Target, DUF7710 domain-containing protein: MTEVWVFHGAGGRFTSGVFSTQAQAEVFINRYRLTGILTKYPVDSSAYDWAIQEKLFTPTKPAHYEAGFIQRFTTASQEHYHYDPDDLG
Parent antibody Fv, chains H and L, each numbered sequentially: VH: EVKLVESGEGLVKPGGSLKLSCAASGFDFDDYFMSWVRQTPEKRLDWVAYIEDEVEVKYYADTVKGRFTISRDNARNTLYLQMSSLKSEDTAMYYCTRDLGKDYYHTFGVWGTGTTVTVSS VL: DIVMTQSQKFMSTSVGDRVSVTCKASQNVSSRVAWYQQKSGQSPKVVIYSASTRQSGVPDRFTGSGSGTDFTLTISNVQSEDLAEYFCHQDHSNPPTFGGGTKLEIK

In silico complex, binder last:
Amino acid sequence: MTEVWVFHGAGGRFTSGVFSTQAQAEVFINRYRLTGILTKYPVDSSAYDWAIQEKLFTPTKPAHYEAGFIQRFTTASQEHYHYDPDDLG
Amino acid sequence: EVKLVESGEGLVKPGGSLKLSCAASGFDFDDYFMSWVRQTPEKRLDWVAYIEDEVEVKYYADTVKGRFTISRDNARNTLYLQMSSLKSEDTAMYYCTRDLGKDYYHTFGVWGTGTTVTVSS
Amino acid sequence: DIVMTQSQKFMSTSVGDRVSVTCKASQNVSSRVAWYQQKSGQSPKVVIYSASTRQSGVPDRFTGSGSGTDFTLTISNVQSEDLAEYFCHQDHSNPPTFGGGTKLEIK
Repeated sequence: MTEVWVFHGAGGRFTSGVFSTQAQAEVFINRYRLTGILTKYPVDSSAYDWAIQEKLFTPTKPAHYEAGFIQRFTTASQEHYHYDPDDLG
Repeated sequence: EVKLVESGEGLVKPGGSLKLSCAASGFDFDDYFMSWVRQTPEKRLDWVAYIEDEVEVKYYADTVKGRFTISRDNARNTLYLQMSSLKSEDTAMYYCTRDLGKDYYHTFGVWGTGTTVTVSS
Repeated sequence: DIVMTQSQKFMSTSVGDRVSVTCKASQNVSSRVAWYQQKSGQSPKVVIYSASTRQSGVPDRFTGSGSGTDFTLTISNVQSEDLAEYFCHQDHSNPPTFGGGTKLEIK
């Protein structure tokens, strides 16, 4: 397994689900009519290292090499999808 | 009042360069992604680029990749678009827009007034 | 890229009528559709987001409906100030994309 799908619900402090495929994640999202973001992550690679490898981010400042920056690093350049629940009425 | 005001309009020849600015006020600029969206003379809306709020990672439409650079100055609440190698198809009204926020998941909820870029011989 | 198609470029109506502007996505976009109103000489303004939620200050004669691929903006009791161009937009996946627009004319 080289990639996983991570769902972070609106208003949640932590990720609420990790799935092997987008289709499996969407079963969960649709079953409970969730609001949130589903993001594809490479396995065994940080978002920071991945973004540098993909040439999506280039460290240019001393701050970009500091632990505080690296540990908070996330990026919307990863493949991701936003969800809102259907209106039932 | 939430407000976005663009500047830097210009008439340039193909191959030329121009830098656009967008002044933001009335909200916590650092909490939002910012985007440029352009409207062609045919009224088509095309997303151009966004820049993330903290880590400032940038993403570009394929049509401008390698030619345009988005940047921001959070201390001055200002968004920028550096355009180079301009083509006639870049002619448009350029809007600064507020994109995703920390506690709000809607894009393009606030639009600036627009600034005109014209690329012609 | 997800293509948002507004099949009607122009629509003509009368004050007091009901009009529906349609938008079709090339693939499922959940309910991540917004509608923008642009009056002549002005910037776009969001009127509906999340397919059916009205932005604050938007009259309740504007309603949004649909999910997945088929979306509709309905204006009931059309008023003369509703003269504008209307665009749909998806932000389900990058790149965010817009429909081609529908210009509403009031007789």

Every structure here is a model, and every binding effect is judged in silico from how a model scores the interface; nothing has been measured.

## Candidate 1: H:V55F

We begin in CDR-H2, where H:Val55 packs against target Phe69 and Phe73. The mutation swaps a small greasy side chain for a large aromatic one.

Predicted affinity is essentially unchanged, so the parent stays as it is. In the model, H:Phe55 still covers Phe69 and Phe73 and also reaches target Arg72. Nearby, H:Val57 picks up target Leu56, while H:Tyr50 loses its packing on target Ala76. Perhaps the added aromatic contact is offset by that loss.

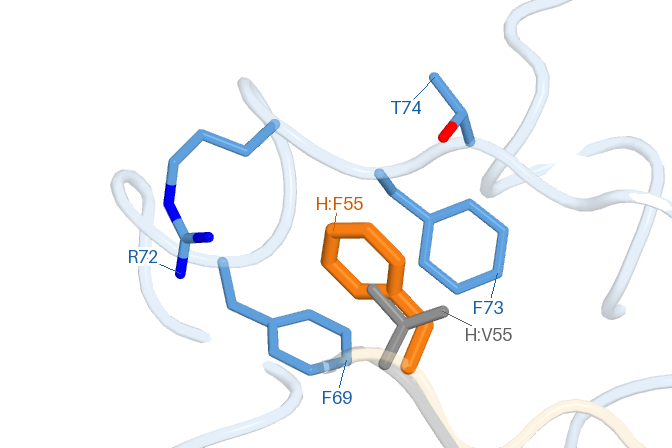
H:V55F beside target Phe69, Arg72, Phe73 and Thr74, with the old side chain in gray, the new one in orange and the target in blue. Dashes in these pictures mark polar contacts in a single prediction; some don't hold up in repeat predictions, and the text doesn't count them.

## Candidate 2: L:S31K

Now to the light chain. L:Ser31, in CDR-L1, packs on target Asp84 and hydrogen-bonds to target Asp86. The mutation puts a long, positively charged lysine in its place, facing acidic residues.

This candidate ranks lower than the parent and is not kept. On paper, the charge looks well matched. But the model gives no reliable placement for H:Val55's light-chain counterpart here, L:Lys31, so no new contact can be claimed. One plausible reading is that the longer side chain cannot replace what the small serine does.

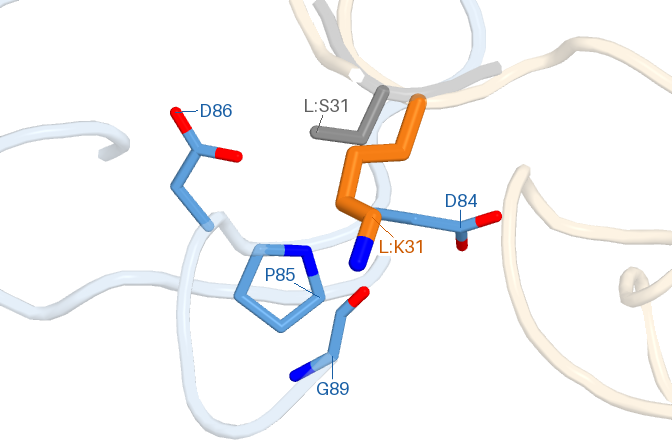
L:S31K near target Asp84, Pro85, Asp86 and Gly89.

## Candidate 3: H:Y50F

Back in CDR-H2, H:Tyr50 packs on target Ala76 and its side chain hydrogen-bonds to that residue's backbone. The mutation removes only the hydroxyl and keeps the aromatic ring.

The predicted effect is neutral, and the parent carries on unchanged. H:Phe50 still packs on Ala76 but the hydrogen bond is gone. Over on the light chain, L:Ser31 also loses its bond to target Asp86. The likely lesson is that the ring matters more here than the hydroxyl.

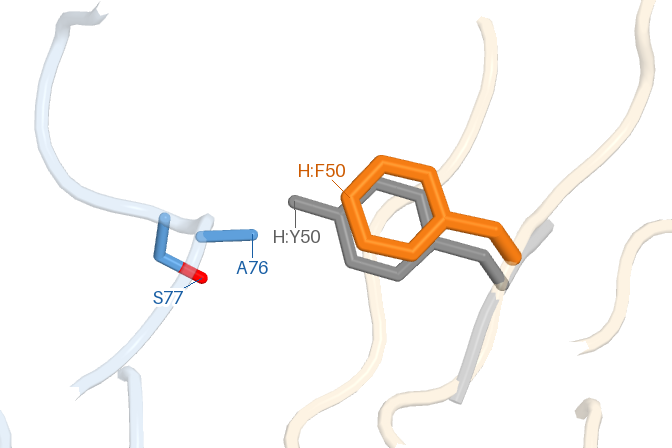
H:Y50F beside target Ala76 and Ser77.

## Candidate 4: L:R32L

L:Arg32 sits in CDR-L1. It packs on target His82, Tyr83 and Asp84, and forms a salt bridge with Asp84. The mutation replaces it with leucine, which is greasy and uncharged.

The mutation is predicted to destabilize the complex strongly, and the parent is retained. The new side chain has no trustworthy position in the model, so its contacts stay unknown. What is certain is that leucine cannot pair with the charge on Asp84, and that probably accounts for much of the drop.

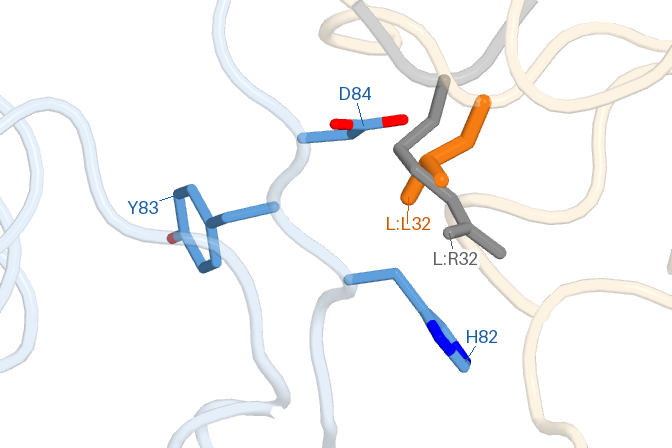
L:R32L near target His82, Tyr83 and Asp84.

## Candidate 5: H:V55P

We return to H:Val55, packed on target Phe69 and Phe73. This mutation brings in proline, which is also nonpolar but much more rigid.

The candidate ranks worse, and valine stays. The model does not settle on a dependable pose for H:Pro55, so we can't say which contacts survive. Proline's rigidity may disturb the loop, though that remains a guess.

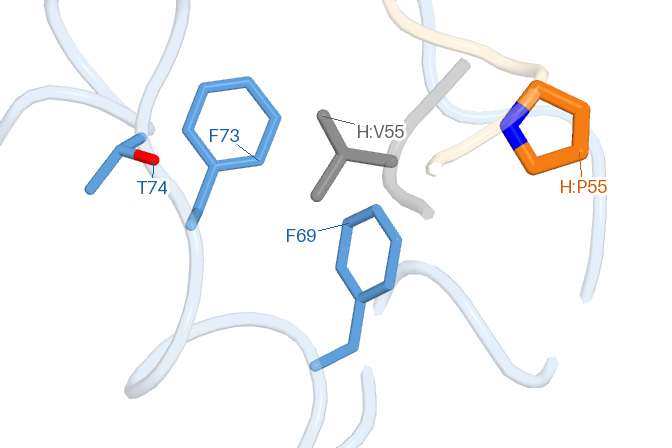
H:V55P laid onto the earlier design's pose, near target Phe69, Phe73 and Thr74.

## Candidate 6: L:H92M

L:His92, in CDR-L3, is busy. It packs on target Tyr81 and Tyr83, its side chain hydrogen-bonds to the backbone of target His82, and its own backbone pairs with the His82 backbone too. The mutation gives methionine, flexible and nonpolar.

Predicted affinity is far lower, and the mutation is dropped. No pose for L:Met92 is clear enough to read contacts from. Methionine has no aromatic ring and cannot supply the histidine side chain's hydrogen bond, which likely explains the fall.

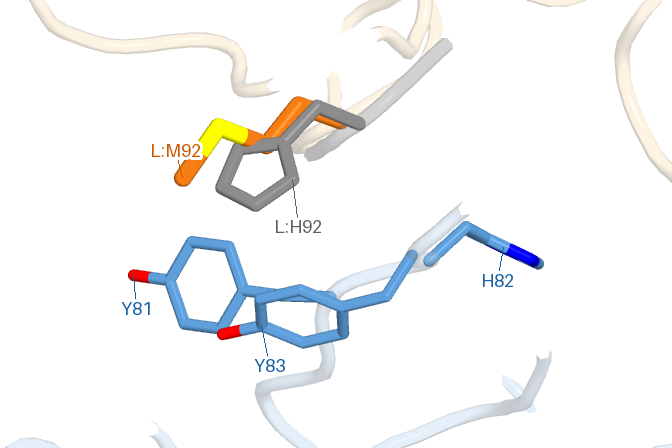
L:H92M laid onto the earlier design's pose, near target Tyr81, His82 and Tyr83.

## Candidate 7: L:S52R

L:Ser52, in CDR-L2, only just grazes target Asp87. The mutation extends it to arginine, long and positively charged.

This one is predicted to stabilize the complex, so L:S52R joins the parent. L:Arg52 forms a salt bridge with Asp87, packs on target Asp86 and Asp87, and hydrogen-bonds to the backbone of target Pro85. The probable reason is simple: a positive charge now meets an acidic stretch of the target.

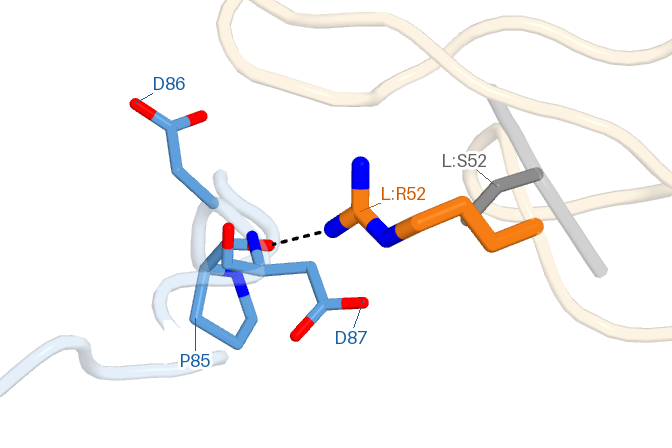
L:S52R beside target Pro85, Asp86 and Asp87.

## Candidate 8: H:Y104H

In CDR-H3, H:Tyr104 packs on target Ile37. The mutation exchanges it for histidine, a smaller and more polar ring.

The candidate ranks level with the parent, and tyrosine stays. H:His104 keeps no lasting contact with the target, and L:Arg52 loses its salt bridge with target Asp87. With contacts lost and the ranking flat, the contacts don't explain the result, except to suggest that the touch on Ile37 counts for little.

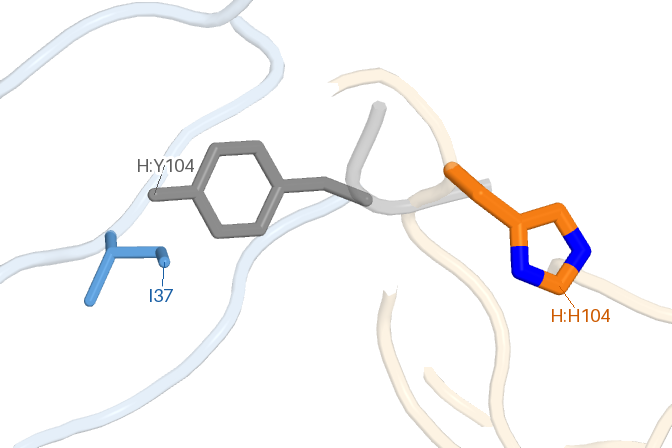
H:Y104H near target Ile37.

## Candidate 9: H:D99G

Also in CDR-H3, H:Asp99 makes no lasting contact with the target. The mutation trims it to glycine, removing both the side chain and its negative charge.

Predicted affinity is higher, and H:D99G is carried forward with L:S52R. H:Gly99 touches nothing either; the changes are in its neighbors. H:Tyr104 now hydrogen-bonds to target Asp84, H:Tyr105 to target His80, and H:Tyr50 to the backbone of target Ala76, while H:Leu100 gives up its packing on target His82. Possibly the small, flexible glycine lets the loop settle differently.

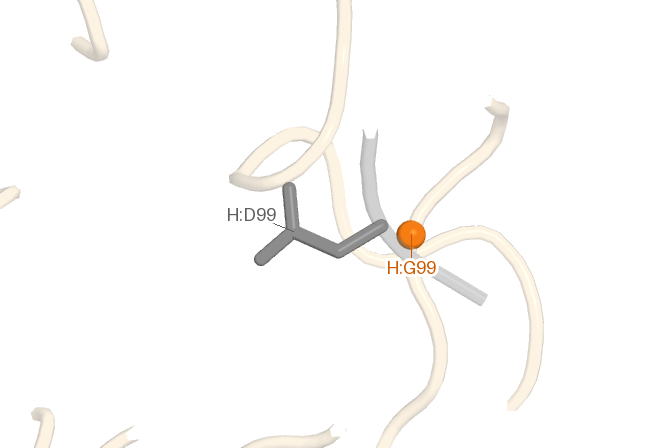
H:D99G in CDR-H3, with no target residue close enough to be drawn.

## Candidate 10: L:S31M

L:Ser31 comes up again. In the current parent it packs on target Asp84 and hydrogen-bonds to the backbone of target Pro85. The mutation makes it methionine, larger and nonpolar.

The predicted effect is negative, so serine remains. L:Met31 packs on Asp84 and target Asp86, but the hydrogen bond is gone. Elsewhere the picture is mixed: H:Tyr50, H:Val57 and L:Asn94 gain contacts, while L:Arg32 loses its packing on target Tyr83 and L:Arg52 loses its contacts with Pro85 and target Asp87. An oily side chain probably suits this acidic patch poorly.

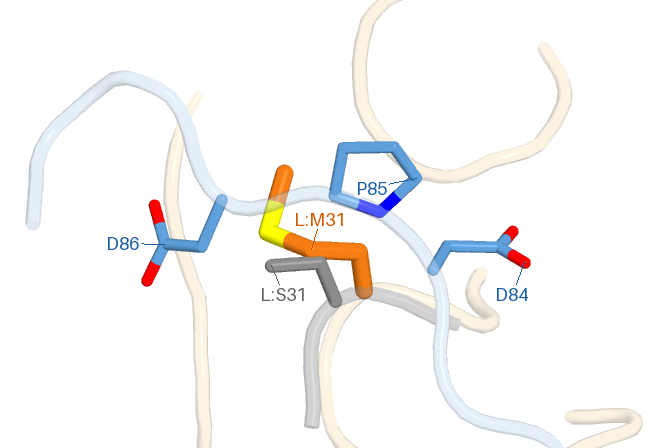
L:S31M beside target Asp84, Pro85 and Asp86.

## Candidate 11: H:Y50F

Here is a mutation we have met before, now on a parent that carries L:S52R and H:D99G. H:Tyr50 again packs on target Ala76 and hydrogen-bonds to its backbone, and phenylalanine again removes the hydroxyl.

On this background the candidate ranks higher, and H:Y50F is kept. H:Phe50 holds its packing on Ala76 without the hydrogen bond. That fits the idea that the hydroxyl is dispensable, but the contacts don't show why the same change was neutral earlier and favorable now.

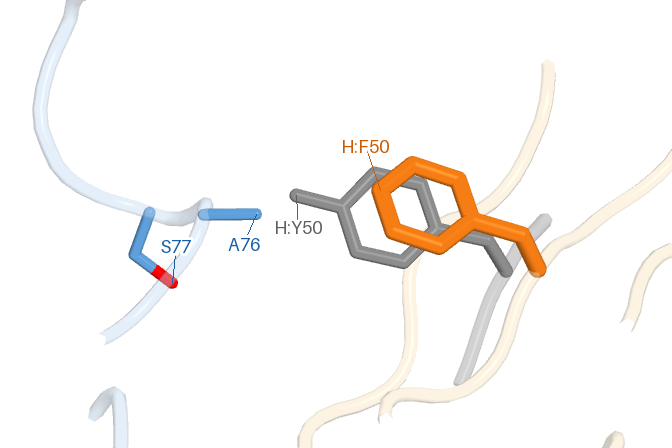
H:Y50F on the updated parent, beside target Ala76 and Ser77.

## Candidate 12: L:R32G

L:Arg32 still packs on target His82, Tyr83 and Asp84, with its salt bridge to Asp84. The mutation to glycine removes the side chain altogether.

The complex is predicted to be heavily destabilized, and arginine stays. L:Gly32 merely brushes Asp84. H:His106 gains packing on His82 and L:Ser50 on Asp84, yet H:Tyr104 loses its bond to Asp84, and L:Ser30 loses its contacts with Tyr83 and Asp84. Losing the charge and the bulk together is the likely cause.

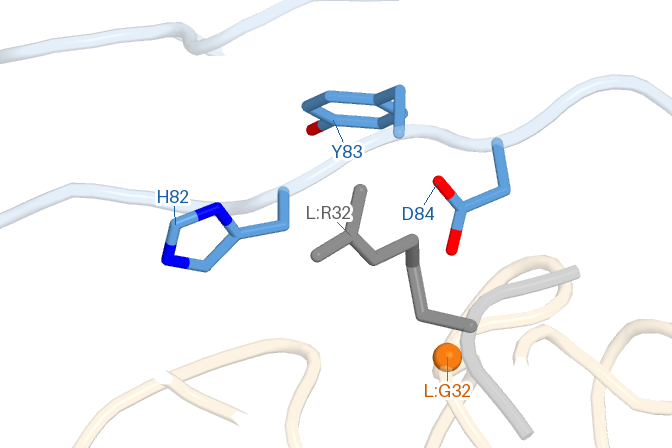
L:R32G near target His82, Tyr83 and Asp84.

## Candidate 13: H:Y59T

H:Tyr59, at the far end of CDR-H2, hydrogen-bonds to target Thr75 and Ser77, including the Ser77 backbone, and packs on target Ala76 and Ser77. The mutation puts in threonine, much smaller and not aromatic.

Predicted affinity goes up, and H:Y59T enters the parent. Yet H:Thr59 has only a glancing contact with Ser77. On contacts alone we would expect the opposite, so the reason stays open. It is a useful reminder that a longer contact list does not guarantee a better ranking.

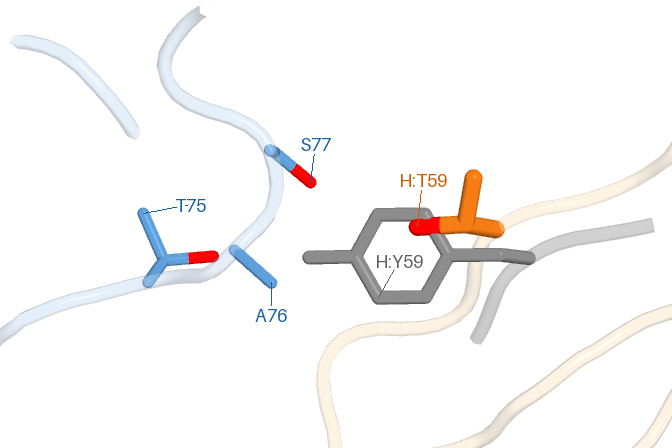
H:Y59T beside target Thr75, Ala76 and Ser77.

## Candidate 14: L:R32K

One more mutation at L:Arg32, with its packing on target His82, Tyr83 and Asp84 and its salt bridge to Asp84. Lysine keeps the positive charge but has a different end group.

The candidate ranks far below the parent, and arginine holds its place. Surprisingly, L:Lys32 shows the same packing and the same salt bridge. The differences lie in CDR-H3: H:Tyr104 loses its contacts with Asp84, while H:Tyr105 gains packing on target Ala76 and a hydrogen bond to His82. So a positive charge alone seems not to be enough here.

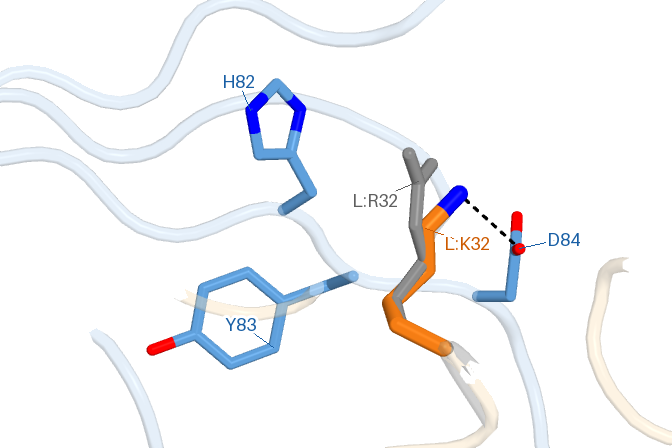
L:R32K beside target His82, Tyr83 and Asp84.

## Candidate 15: H:V55T

H:Val55 packs, as before, on target Phe69 and Phe73. Threonine is close to valine in size but adds a hydroxyl.

The ranking barely moves, and valine remains. H:Thr55 packs on the same two phenylalanines. Similar size probably preserves the contact.

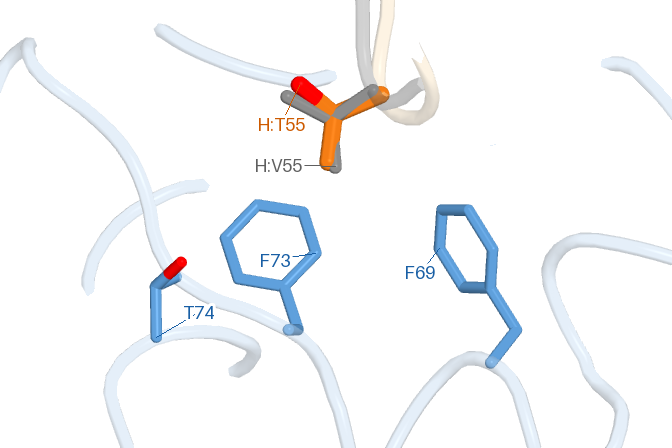
H:V55T beside target Phe69, Phe73 and Thr74.

## Candidate 16: L:S30I

L:Ser30, in CDR-L1, packs on target Tyr83 and its side chain hydrogen-bonds to the backbone of target Asp84. The mutation to isoleucine gives a bulkier, nonpolar side chain.

Predicted affinity drops sharply, and the mutation is not adopted. L:Ile30 still packs on Tyr83 but no longer bonds to Asp84. Isoleucine's side chain cannot form hydrogen bonds, which is a likely part of the loss.

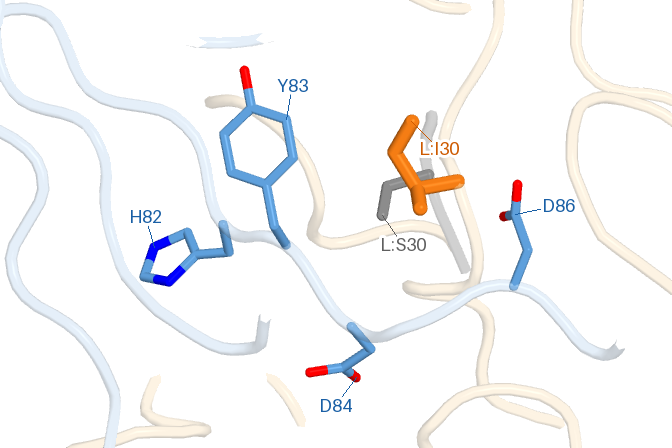
L:S30I near target His82, Tyr83, Asp84 and Asp86.

## Where we end up

The best design is the parent after candidate 13, carrying L:S52R, H:D99G, H:Y50F and H:Y59T. It is predicted to bind far better than the starting antibody.

Final design, chains H and L: VH: EVKLVESGEGLVKPGGSLKLSCAASGFDFDDYFMSWVRQTPEKRLDWVAFIEDEVEVKTYADTVKGRFTISRDNARNTLYLQMSSLKSEDTAMYYCTRGLGKDYYHTFGVWGTGTTVTVSS VL: DIVMTQSQKFMSTSVGDRVSVTCKASQNVSSRVAWYQQKSGQSPKVVIYSARTRQSGVPDRFTGSGSGTDFTLTISNVQSEDLAEYFCHQDHSNPPTFGGGTKLEIK

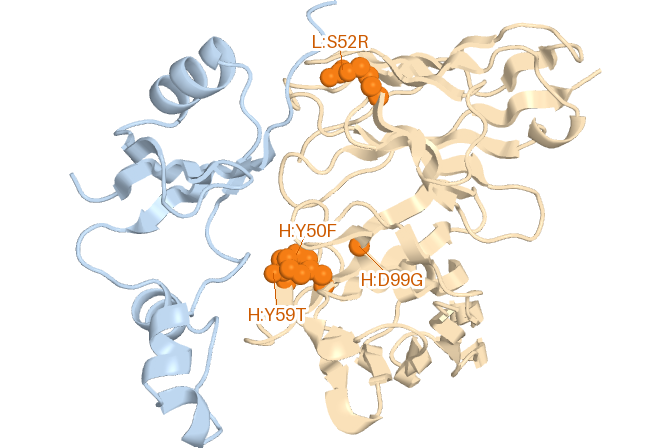
The whole final complex, target in pale blue and binder in pale orange, with the side chains that differ from the start as orange spheres.

## What this target wants from a binder

The predictions favor a light chain that meets the target's acidic stretch, Asp84 to Asp87, with positive charge and small polar groups. Position L:32 wants arginine: leucine, glycine and even lysine all rank far lower. L:52 also favors arginine over serine. But positive charge isn't welcome everywhere, since lysine at L:31 ranks worse, as does methionine. Serine is the best choice tried there, and also at L:30, where isoleucine costs a lot. At L:92, histidine's ring and hydrogen bonds appear valuable, though only methionine has been tried against it.

On the heavy chain, H:50 favors an aromatic ring against target Ala76, with phenylalanine matching or beating tyrosine. H:55 faces Phe69 and Phe73 and accepts valine, threonine or phenylalanine, but proline is best avoided. Glycine at H:99 and threonine at H:59 are favored too, though direct contacts don't explain either. H:Glu52 and H:Glu54 bond to target Thr75 and Arg72 in the model, but neither has been varied, so their importance remains untested.